Target sequence: KLVDDIYAKMTARQTGEATKKGLELGSWLPRVSTNLMAGLIETLAMAPYHGRADMPEIARSLHLEVDELFPIAEVLQHLGFADVREGDVFLTPPARVFAEFGTQERKLMFADHLLKHVPLAARIRKVLNERPGHRAPRVRFEQELEDFLSDEAAEETLDAVIDWGRYGEVFSYNDKTEVFSLEDVES

Starting binder: QSFEEFLEYARKKFERFKEKFKENGDYDEEEKYYFAYLLVQMFYDDFPDDISEEELEEFEELLAEFLQ

A model of the two together, with the target as the first chain:
């Protein structure tokens, strides 16, 4: 019915947009915190920006250098929350909606975007689902990334995706054992 | 979370959305539809098993009103 139609239409649309944005499994990703991402979205969504601003203006508002801002904007673009064009940052419709909700709803949106736009995140989730114990060591994915990236870049990329996956609750990760799992996510 | 609590939550969010976007003078059908989509995701996540036909009609009526 209407609920089913909305769900099917938007799921297909988001999947199509993720395909167009084109990150690959071996793409390097900077370790941008979800707090910085949410902060940038919130800042841009409010007056005076109303969803759009140039980078120098945003940088001044957030007390950042443009070099510090660019990785945040770039990750938001990868995740489908922003478009960066001609020195301007534009929030996408999902990001405008993200700004209107609280923590739990934001995690739901973030998880959806993470799994659709970031192949490494989807890869980790898939491997965990396929394993009988639903666990996999960090090194399993680190070694896979090292086919494409230096050791240091692979570590940074994996650390980023761990942070994002924890926030979105798409998997669990134990810092001491360095093991991914679905303990709190299996349903 | 009961369905009645969800429905009241959704109603309040739709009212807030309509107020904010009317005040901006910047109507965007895509943002409106995405807002509805998020609440539909929550609906499927929270009530996967059983919702009466009457309860479903209540939520769809709210969605239809919002999307006009």
């Amino acid at each position: 019915k209407l609920v089913d139609d909305i769900y099917a239409k938007m799921t297909a649309r988001q999947t199509g947009e993720a395909t167009k944005k084109g990150l690959e499994l071996g793409s390097w990703l900077p370790r941008v915190s979800t707090n910085l991402m949410a902060g940038l979205i919130e800042t841009l969504a409010m007056a005076p920006y109303h969803g759009r601003a140039d980078m120098p203006e945003i940088a001044r508002s957030l007390h950042l250098e443009v070099d510090e801002l660019f990785p945040i904007a770039e990750v938001l673009q990868h995740l489908g929350f922003a478009d960066v064009r001609e020195g301007d940052v534009f929030l996408t419709p999902p990001a405008r909606v993200f700004a209107e909700f609280g923590t739990q709803e934001r995690k739901l949106m973030f998880a959806d975007h993470l799994l659709k736009h970031v192949p490494l995140a989807a890869r980790i989730r898939k491997v965990l689902n396929e394993r009988p114990g639903h666990r996999a060591p960090r090194v399993r994915f680190e070694q896979e990334l090292e086919d494409f990236l230096s050791d240091e870049a692979a570590e940074e990329t994996l650390d980023a995706v761990i942070d994002w996956g924890r926030y979105g609750e798409v998997f669990s990760y134990n810092d001491k054992t360095e093991v991914f799992s679905l303990e709190d996510v299996e349903s | 979370q009961s369905f009645e609590e969800f429905l009241e939550y959704a109603r309040k969010k739709f009212e807030r959305f309509k107020e904010k976007f009317k005040e901006n003078g910047d109507y965007d059908e895509e943002e409106k539809y995405y807002f509805a989509y998020l609440l539909v995701q929550m609906f499927y996540d929270d009530f996967p098993d059983d919702i009466s036909e009457e309860e479903l009609e209540e939520f769809e009526e709210l969605l239809a009103e919002f999307l006009q």

The target is an AAA-associated domain-containing protein from Burkholderia, and the binder is a 68-residue helical miniprotein. The site spans the target's opening helix, beginning at K1, and a mostly helical stretch from P93 to K116. Binder helix 2 lies across both, with helices 1 and 3 on either side. The structures here are models, so every effect on binding is a prediction, not a measurement.

Each mutant is made from the best design so far, the working design, and compared with it. Residues belong to the binder unless labelled as the target's.

## Mutant 1: L38F

L38, in helix 2, rests against target F101 and M109. With phenylalanine there, predicted affinity is about the same. The ring also reaches target E105 and L108, so there seems to be room but little reward for filling it. Leucine stays.

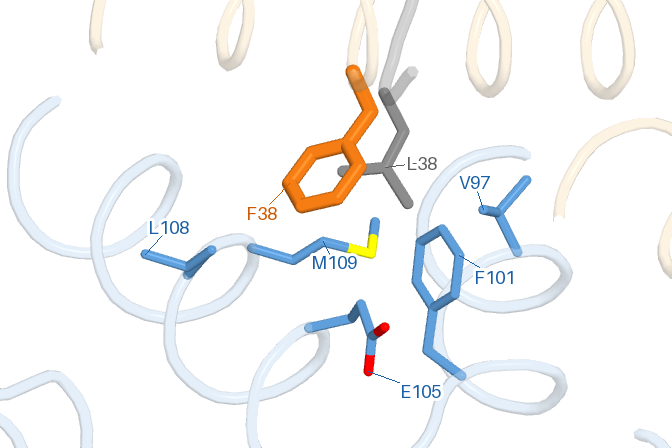
L38F near target F101, E105, L108 and M109, with the old side chain gray, the new one orange and target residues blue. The close-ups each come from a single predicted structure, whose polar contacts are dashed; some don't hold up in repeat predictions, and the text doesn't count them.

## Mutant 2: Q41L

Q41, in helix 2, only grazes target Y7 and D112. The leucine mutant ranks far higher and becomes the working design.

L41 sits against target Y7, L108 and D112, while nearby Y37 gains a hydrogen bond to that aspartate. A nonpolar side chain probably suits the space between an aromatic ring and a leucine better than an amide, which is costly to pull out of water.

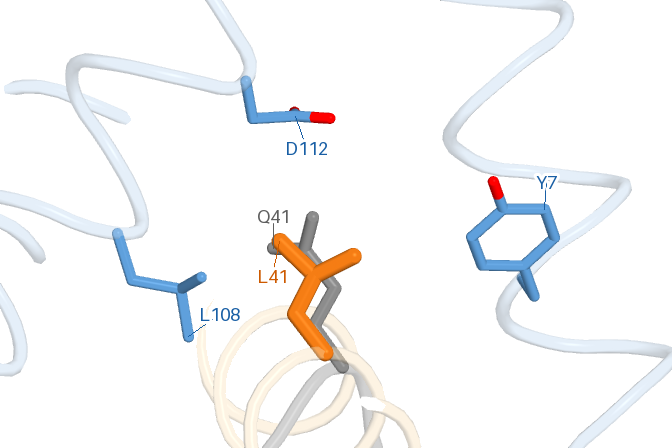
Q41L with target Y7, L108 and D112.

## Mutant 3: Y34D/F59H

Y34, in helix 2, touches target M10, P94, V97 and M109 and hydrogen-bonds to target H113. F59, in helix 3, contacts target V3. The pair is expected to hurt badly and is dropped.

No reliable binding pose emerges. A charge in Y34's largely nonpolar surroundings is a plausible cause, but F59H may contribute.

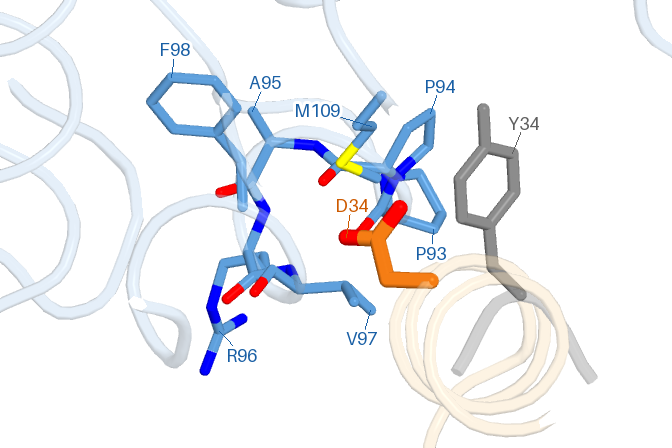
Y34D, laid onto the earlier design's pose, near target P94, V97 and M109.

## Mutant 4: F43L/L56F

F43, in helix 2, leans on target V3, which L56 in helix 3 only brushes. This mutant ranks far lower and is set aside.

F56 now meets target V3, while L43 has no lasting target contact. That trade hardly explains so large a drop; disturbed packing between the binder's own helices is one possibility.

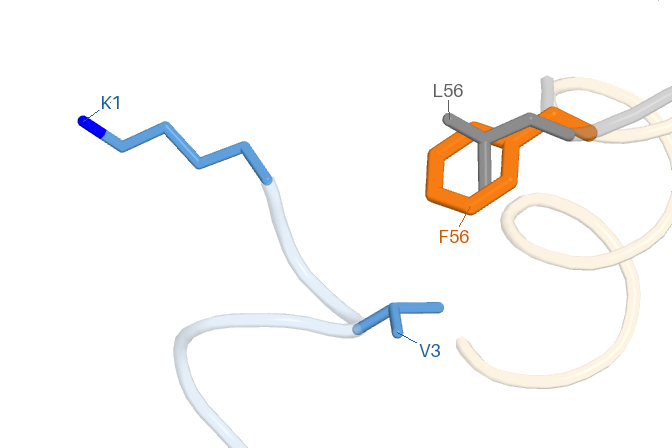
L56F with target K1 and V3.

## Mutant 5: L41N

L41 lies against target Y7, L108 and D112. Asparagine lowers predicted affinity, so leucine remains.

N41 only skims target Y7 and D112, much as glutamine did. Both amides fall short of leucine, supporting the idea that this spot favors nonpolar packing.

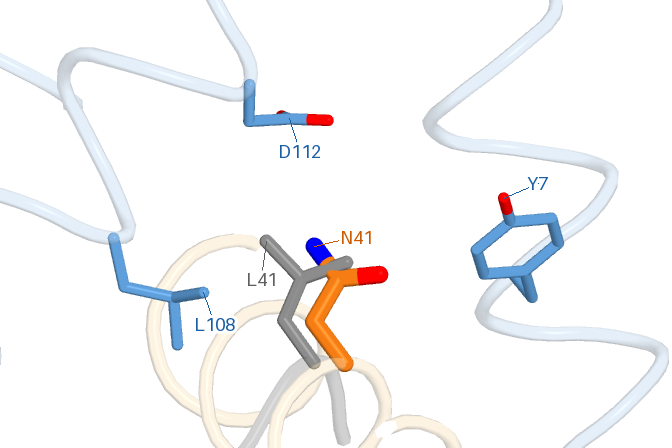
L41N with target Y7, L108 and D112.

## Mutant 6: Y27D/Y44N

Y27 is a loop residue with no consistent target contact. Y44, in helix 2, covers target V3 and Y7 and hydrogen-bonds to target D4. The ranking is essentially unchanged, and neither substitution is kept.

D27 stays clear of the target, and N44 retains just a glancing touch on target Y7. Y44 looks well connected, yet appears dispensable.

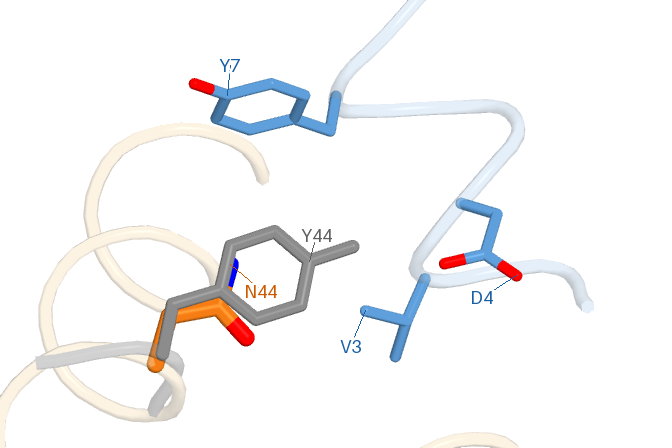
Y44N with target V3, D4 and Y7.

## Mutant 7: Y33P/L67A

Y33, in helix 2, contacts target K9 and M10, and L67, in helix 3, meets target I6. Predicted affinity is much lower, and the pair is discarded.

The binder shifts, and neither new residue holds a target contact. Proline may distort helix 2, and alanine removes nonpolar bulk; their shares of the loss cannot be separated.

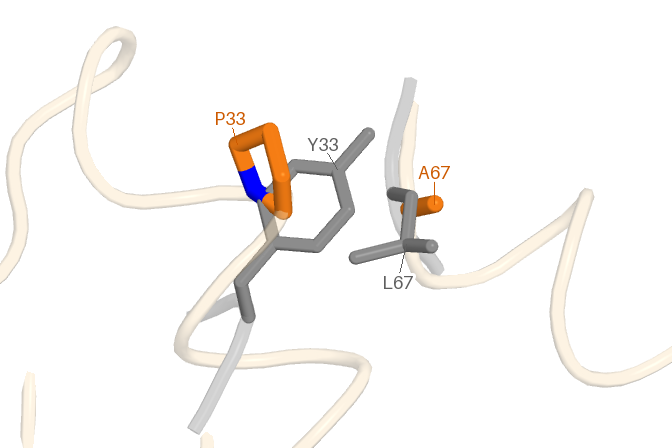
Y33P/L67A, with the old binder laid onto the new pose and no target residue close enough to draw.

## Mutant 8: L38Y/F59Y

L38 touches target F101 and M109, and F59 touches target V3. The double tyrosine mutant ranks about level and is not adopted.

Y38 lies against target V97, M109 and H113, hydrogen-bonding to the histidine, while Y59 keeps target V3. Y34 loses target V97, so contacts may simply be redistributed.

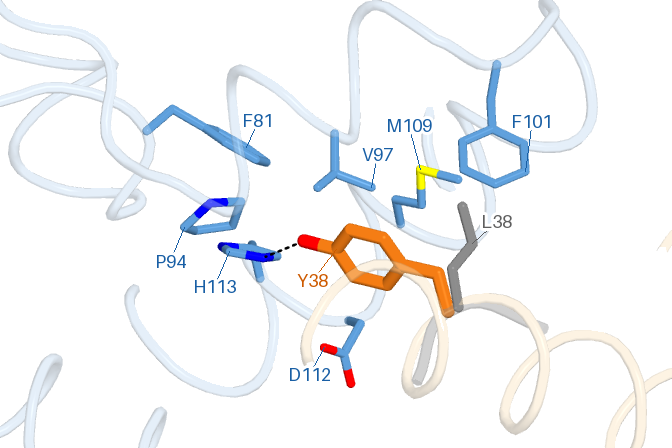
L38Y near target V97, F101, M109 and H113.

## Mutant 9: F35A

F35, in helix 2, rests on target V97 and F101. Trimming it to alanine is expected to make little difference, and F35 stays.

A35 still reaches target V97. The ring seems unnecessary here, perhaps because other residues also cover target F101.

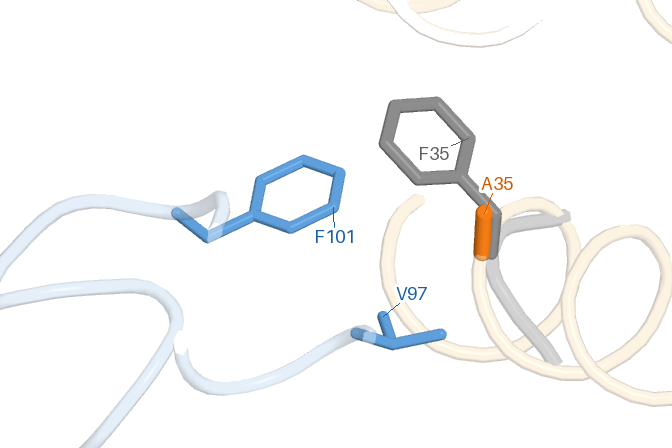
F35A with target V97 and F101.

## Mutant 10: Y33W/M42Q

Y33 sits against target K9 and M10, and M42, in helix 2, against target E105 and L108. Predicted affinity holds steady, leaving the working design as it is.

Both replacements keep the same partners. Neither a larger ring at 33 nor a polar group at 42 appears to add much.

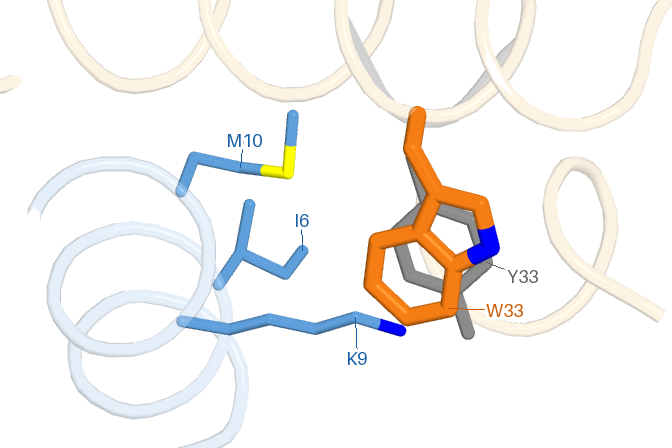
Y33W with target I6, K9 and M10.

## Mutant 11: Y9T

Y9, in helix 1, hydrogen-bonds to target E105. The threonine mutant ranks about the same and is not carried forward.

T9 loses touch with the target, but binder K13 forms a salt bridge to target E105, which may compensate.

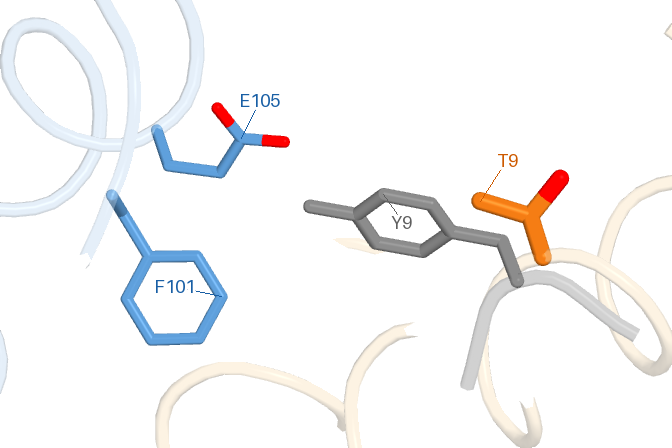
Y9T with target F101 and E105.

## Mutant 12: E30D/L38I

E30, in helix 2, touches target P93 and forms a salt bridge with target R13. L38 contacts target F101 and M109. Together the substitutions are expected to be neutral, and neither is retained.

All those contacts survive, probably because each replacement preserves the original's chemistry.

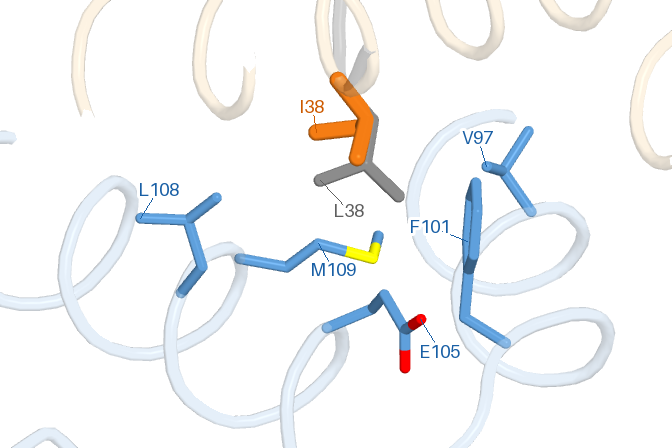
L38I near target V97, F101 and M109.

## Mutant 13: E60K

E60, in helix 3, nestles against target K1, L2 and V3, hydrogen-bonding to the backbone of the latter two. Reversing its charge makes predicted affinity far lower, so glutamate stays.

K60 touches only target L2, and the hydrogen bonds vanish. The start of a helix exposes backbone NH groups and carries a partial positive charge. Glutamate likely caps this end of the target helix, which lysine cannot do.

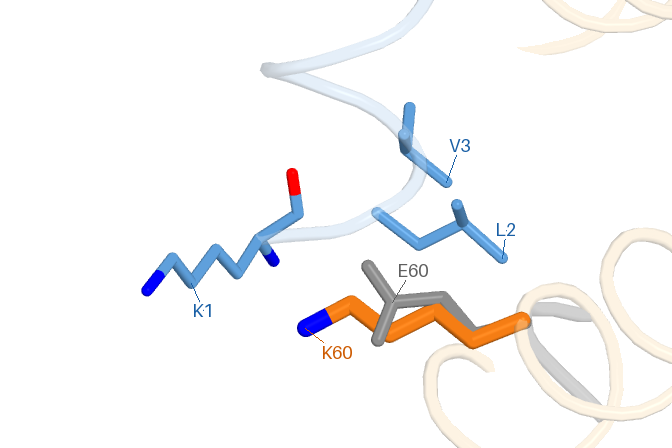
E60K with target K1, L2 and V3.

## Mutant 14: Y27E/Y33E

Y27 has no regular partner on the target, while Y33 lies against target K9 and M10. This mutant ranks higher and becomes the working design.

E33 forms salt bridges with target K9 and R13; E27 makes no lasting contact. Charge pairing at 33 is the likelier explanation, since it offers something tyrosine and tryptophan lack, though neither substitution is tested alone.

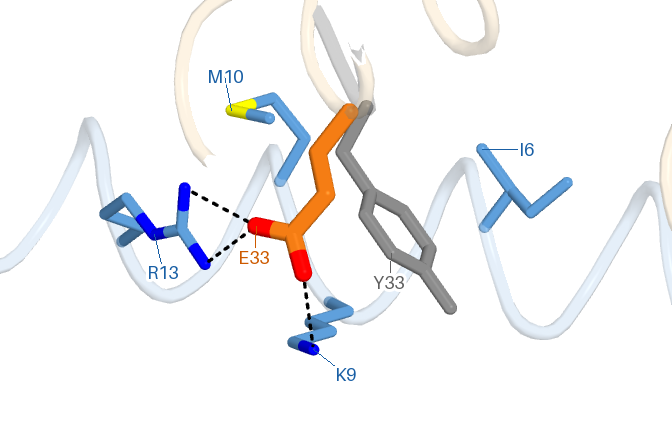
Y33E with target I6, K9, M10 and R13.

## Mutant 15: Y34F/Y44H

Y34 contacts target M10, P94, V97 and M109 and hydrogen-bonds to target H113. Y44 meets target V3, D4 and Y7. The combination is expected to hurt considerably and is left behind.

F34 keeps target M10 and P94 but trades the rest for target R13, Q14 and P93. H44 retains only target Y7. Because Y44N was tolerated, suspicion falls on Y34F, whose missing hydroxyl may let the ring reposition, but histidine could have its own cost.

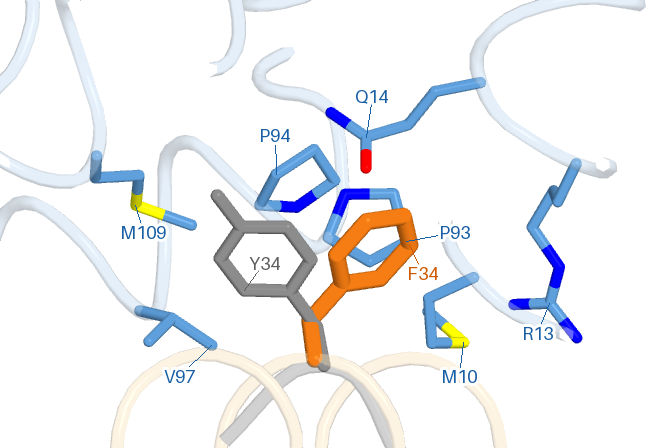
Y34F near target M10, R13, Q14, P94, V97 and M109.

## Mutant 16: F17L/A36V

F17, in helix 1, touches target V97 and E100, and A36, in helix 2, scarcely reaches target I6. Predicted affinity is higher, and both substitutions join the working design.

V36 now fits against target I6, while L17 has no persistent target contact. Better nonpolar packing at 36 may explain the gain, though F17L could matter too. Y34 loses its hydrogen bond to target H113, so that bond alone seems unlikely to explain tyrosine's value.

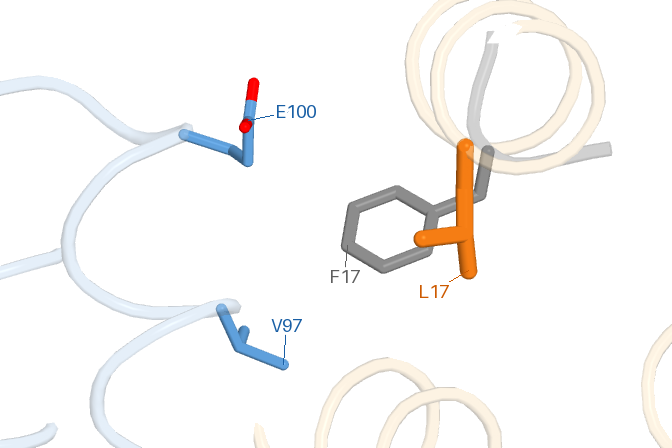
F17L with target V97 and E100.

## Mutant 17: F35A/L38F

F35 and L38 both now rest on target F101. The mutant ranks lower, and the working design stands.

A35 touches target V97, and F38 turns toward target P94, V97, M109 and H113. Each substitution was neutral alone in an earlier design. Here both positions leave target F101, perhaps at a cost that L39's new contact with it cannot repay, although the background has also changed.

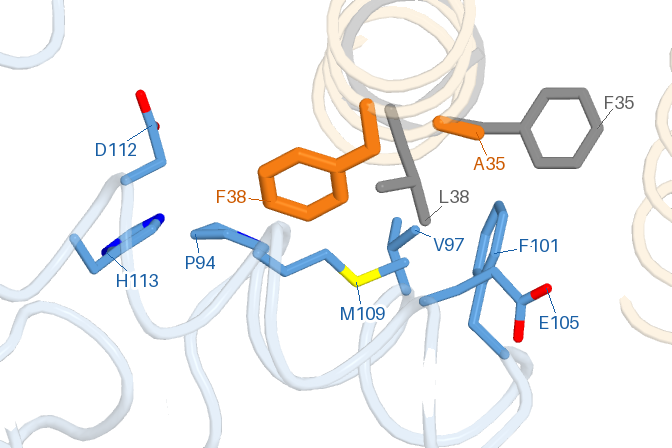
F35A/L38F near target P94, V97, F101, M109 and H113.

## Mutant 18: K13N/Y44N

K13, in helix 1, touches target F101 and hydrogen-bonds to the backbone of target E100. Y44 still meets target V3, D4 and Y7. Predicted affinity hardly moves, and the pair is not kept.

N13 holds on to target F101, and binder R16 picks up target E100, possibly covering for the lysine. N44 has only faint contacts, again at no apparent cost.

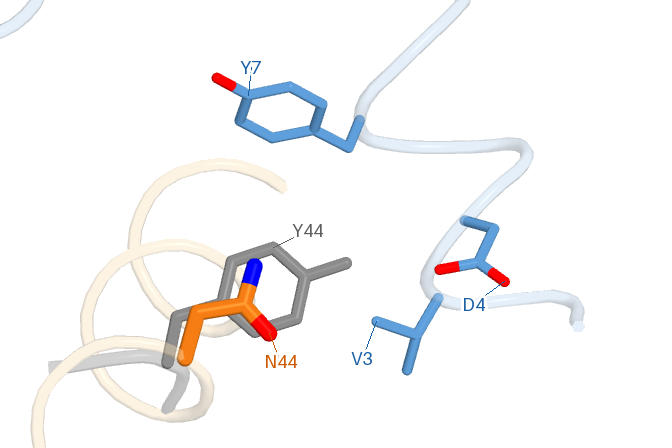
Y44N with target V3, D4 and Y7.

## What this target wants

The best design is mutant 16, carrying F17L/Y27E/Y33E/A36V/Q41L. It ranks far higher than the start, and its interface is modelled with confidence.

Final binder: QSFEEFLEYARKKFERLKEKFKENGDEDEEEKEYFVYLLVLMFYDDFPDDISEEELEEFEELLAEFLQ

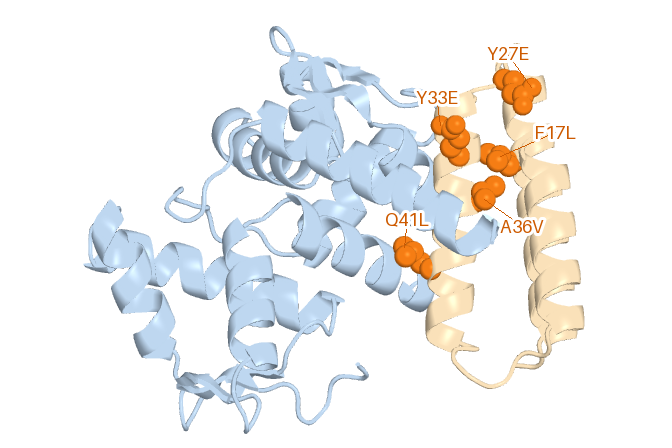
The final complex, with the target pale blue, the binder pale orange and side chains that differ from the start as orange spheres.

The predictions favor a nonpolar center on helix 2, with matched charges around it. The clearest evidence, from single substitutions, is for leucine at 41 against target Y7 and L108, and glutamate at 60 capping the target's first helix.

Paired substitutions suggest, less firmly, tyrosine at 34 against target M10 and P94, glutamate at 33 facing target K9 and R13, and valine at 36 against target I6. Positions 35 and 38 tolerate change separately, but keeping one on target F101 looks prudent. Positions 9, 13, 42 and 44 seem forgiving.

The predictions argue against an amide at 41 or lysine at 60. They also counsel caution with replacing Y34, putting proline in helix 2, or altering F43, L56 and L67, although each was tested only alongside another substitution.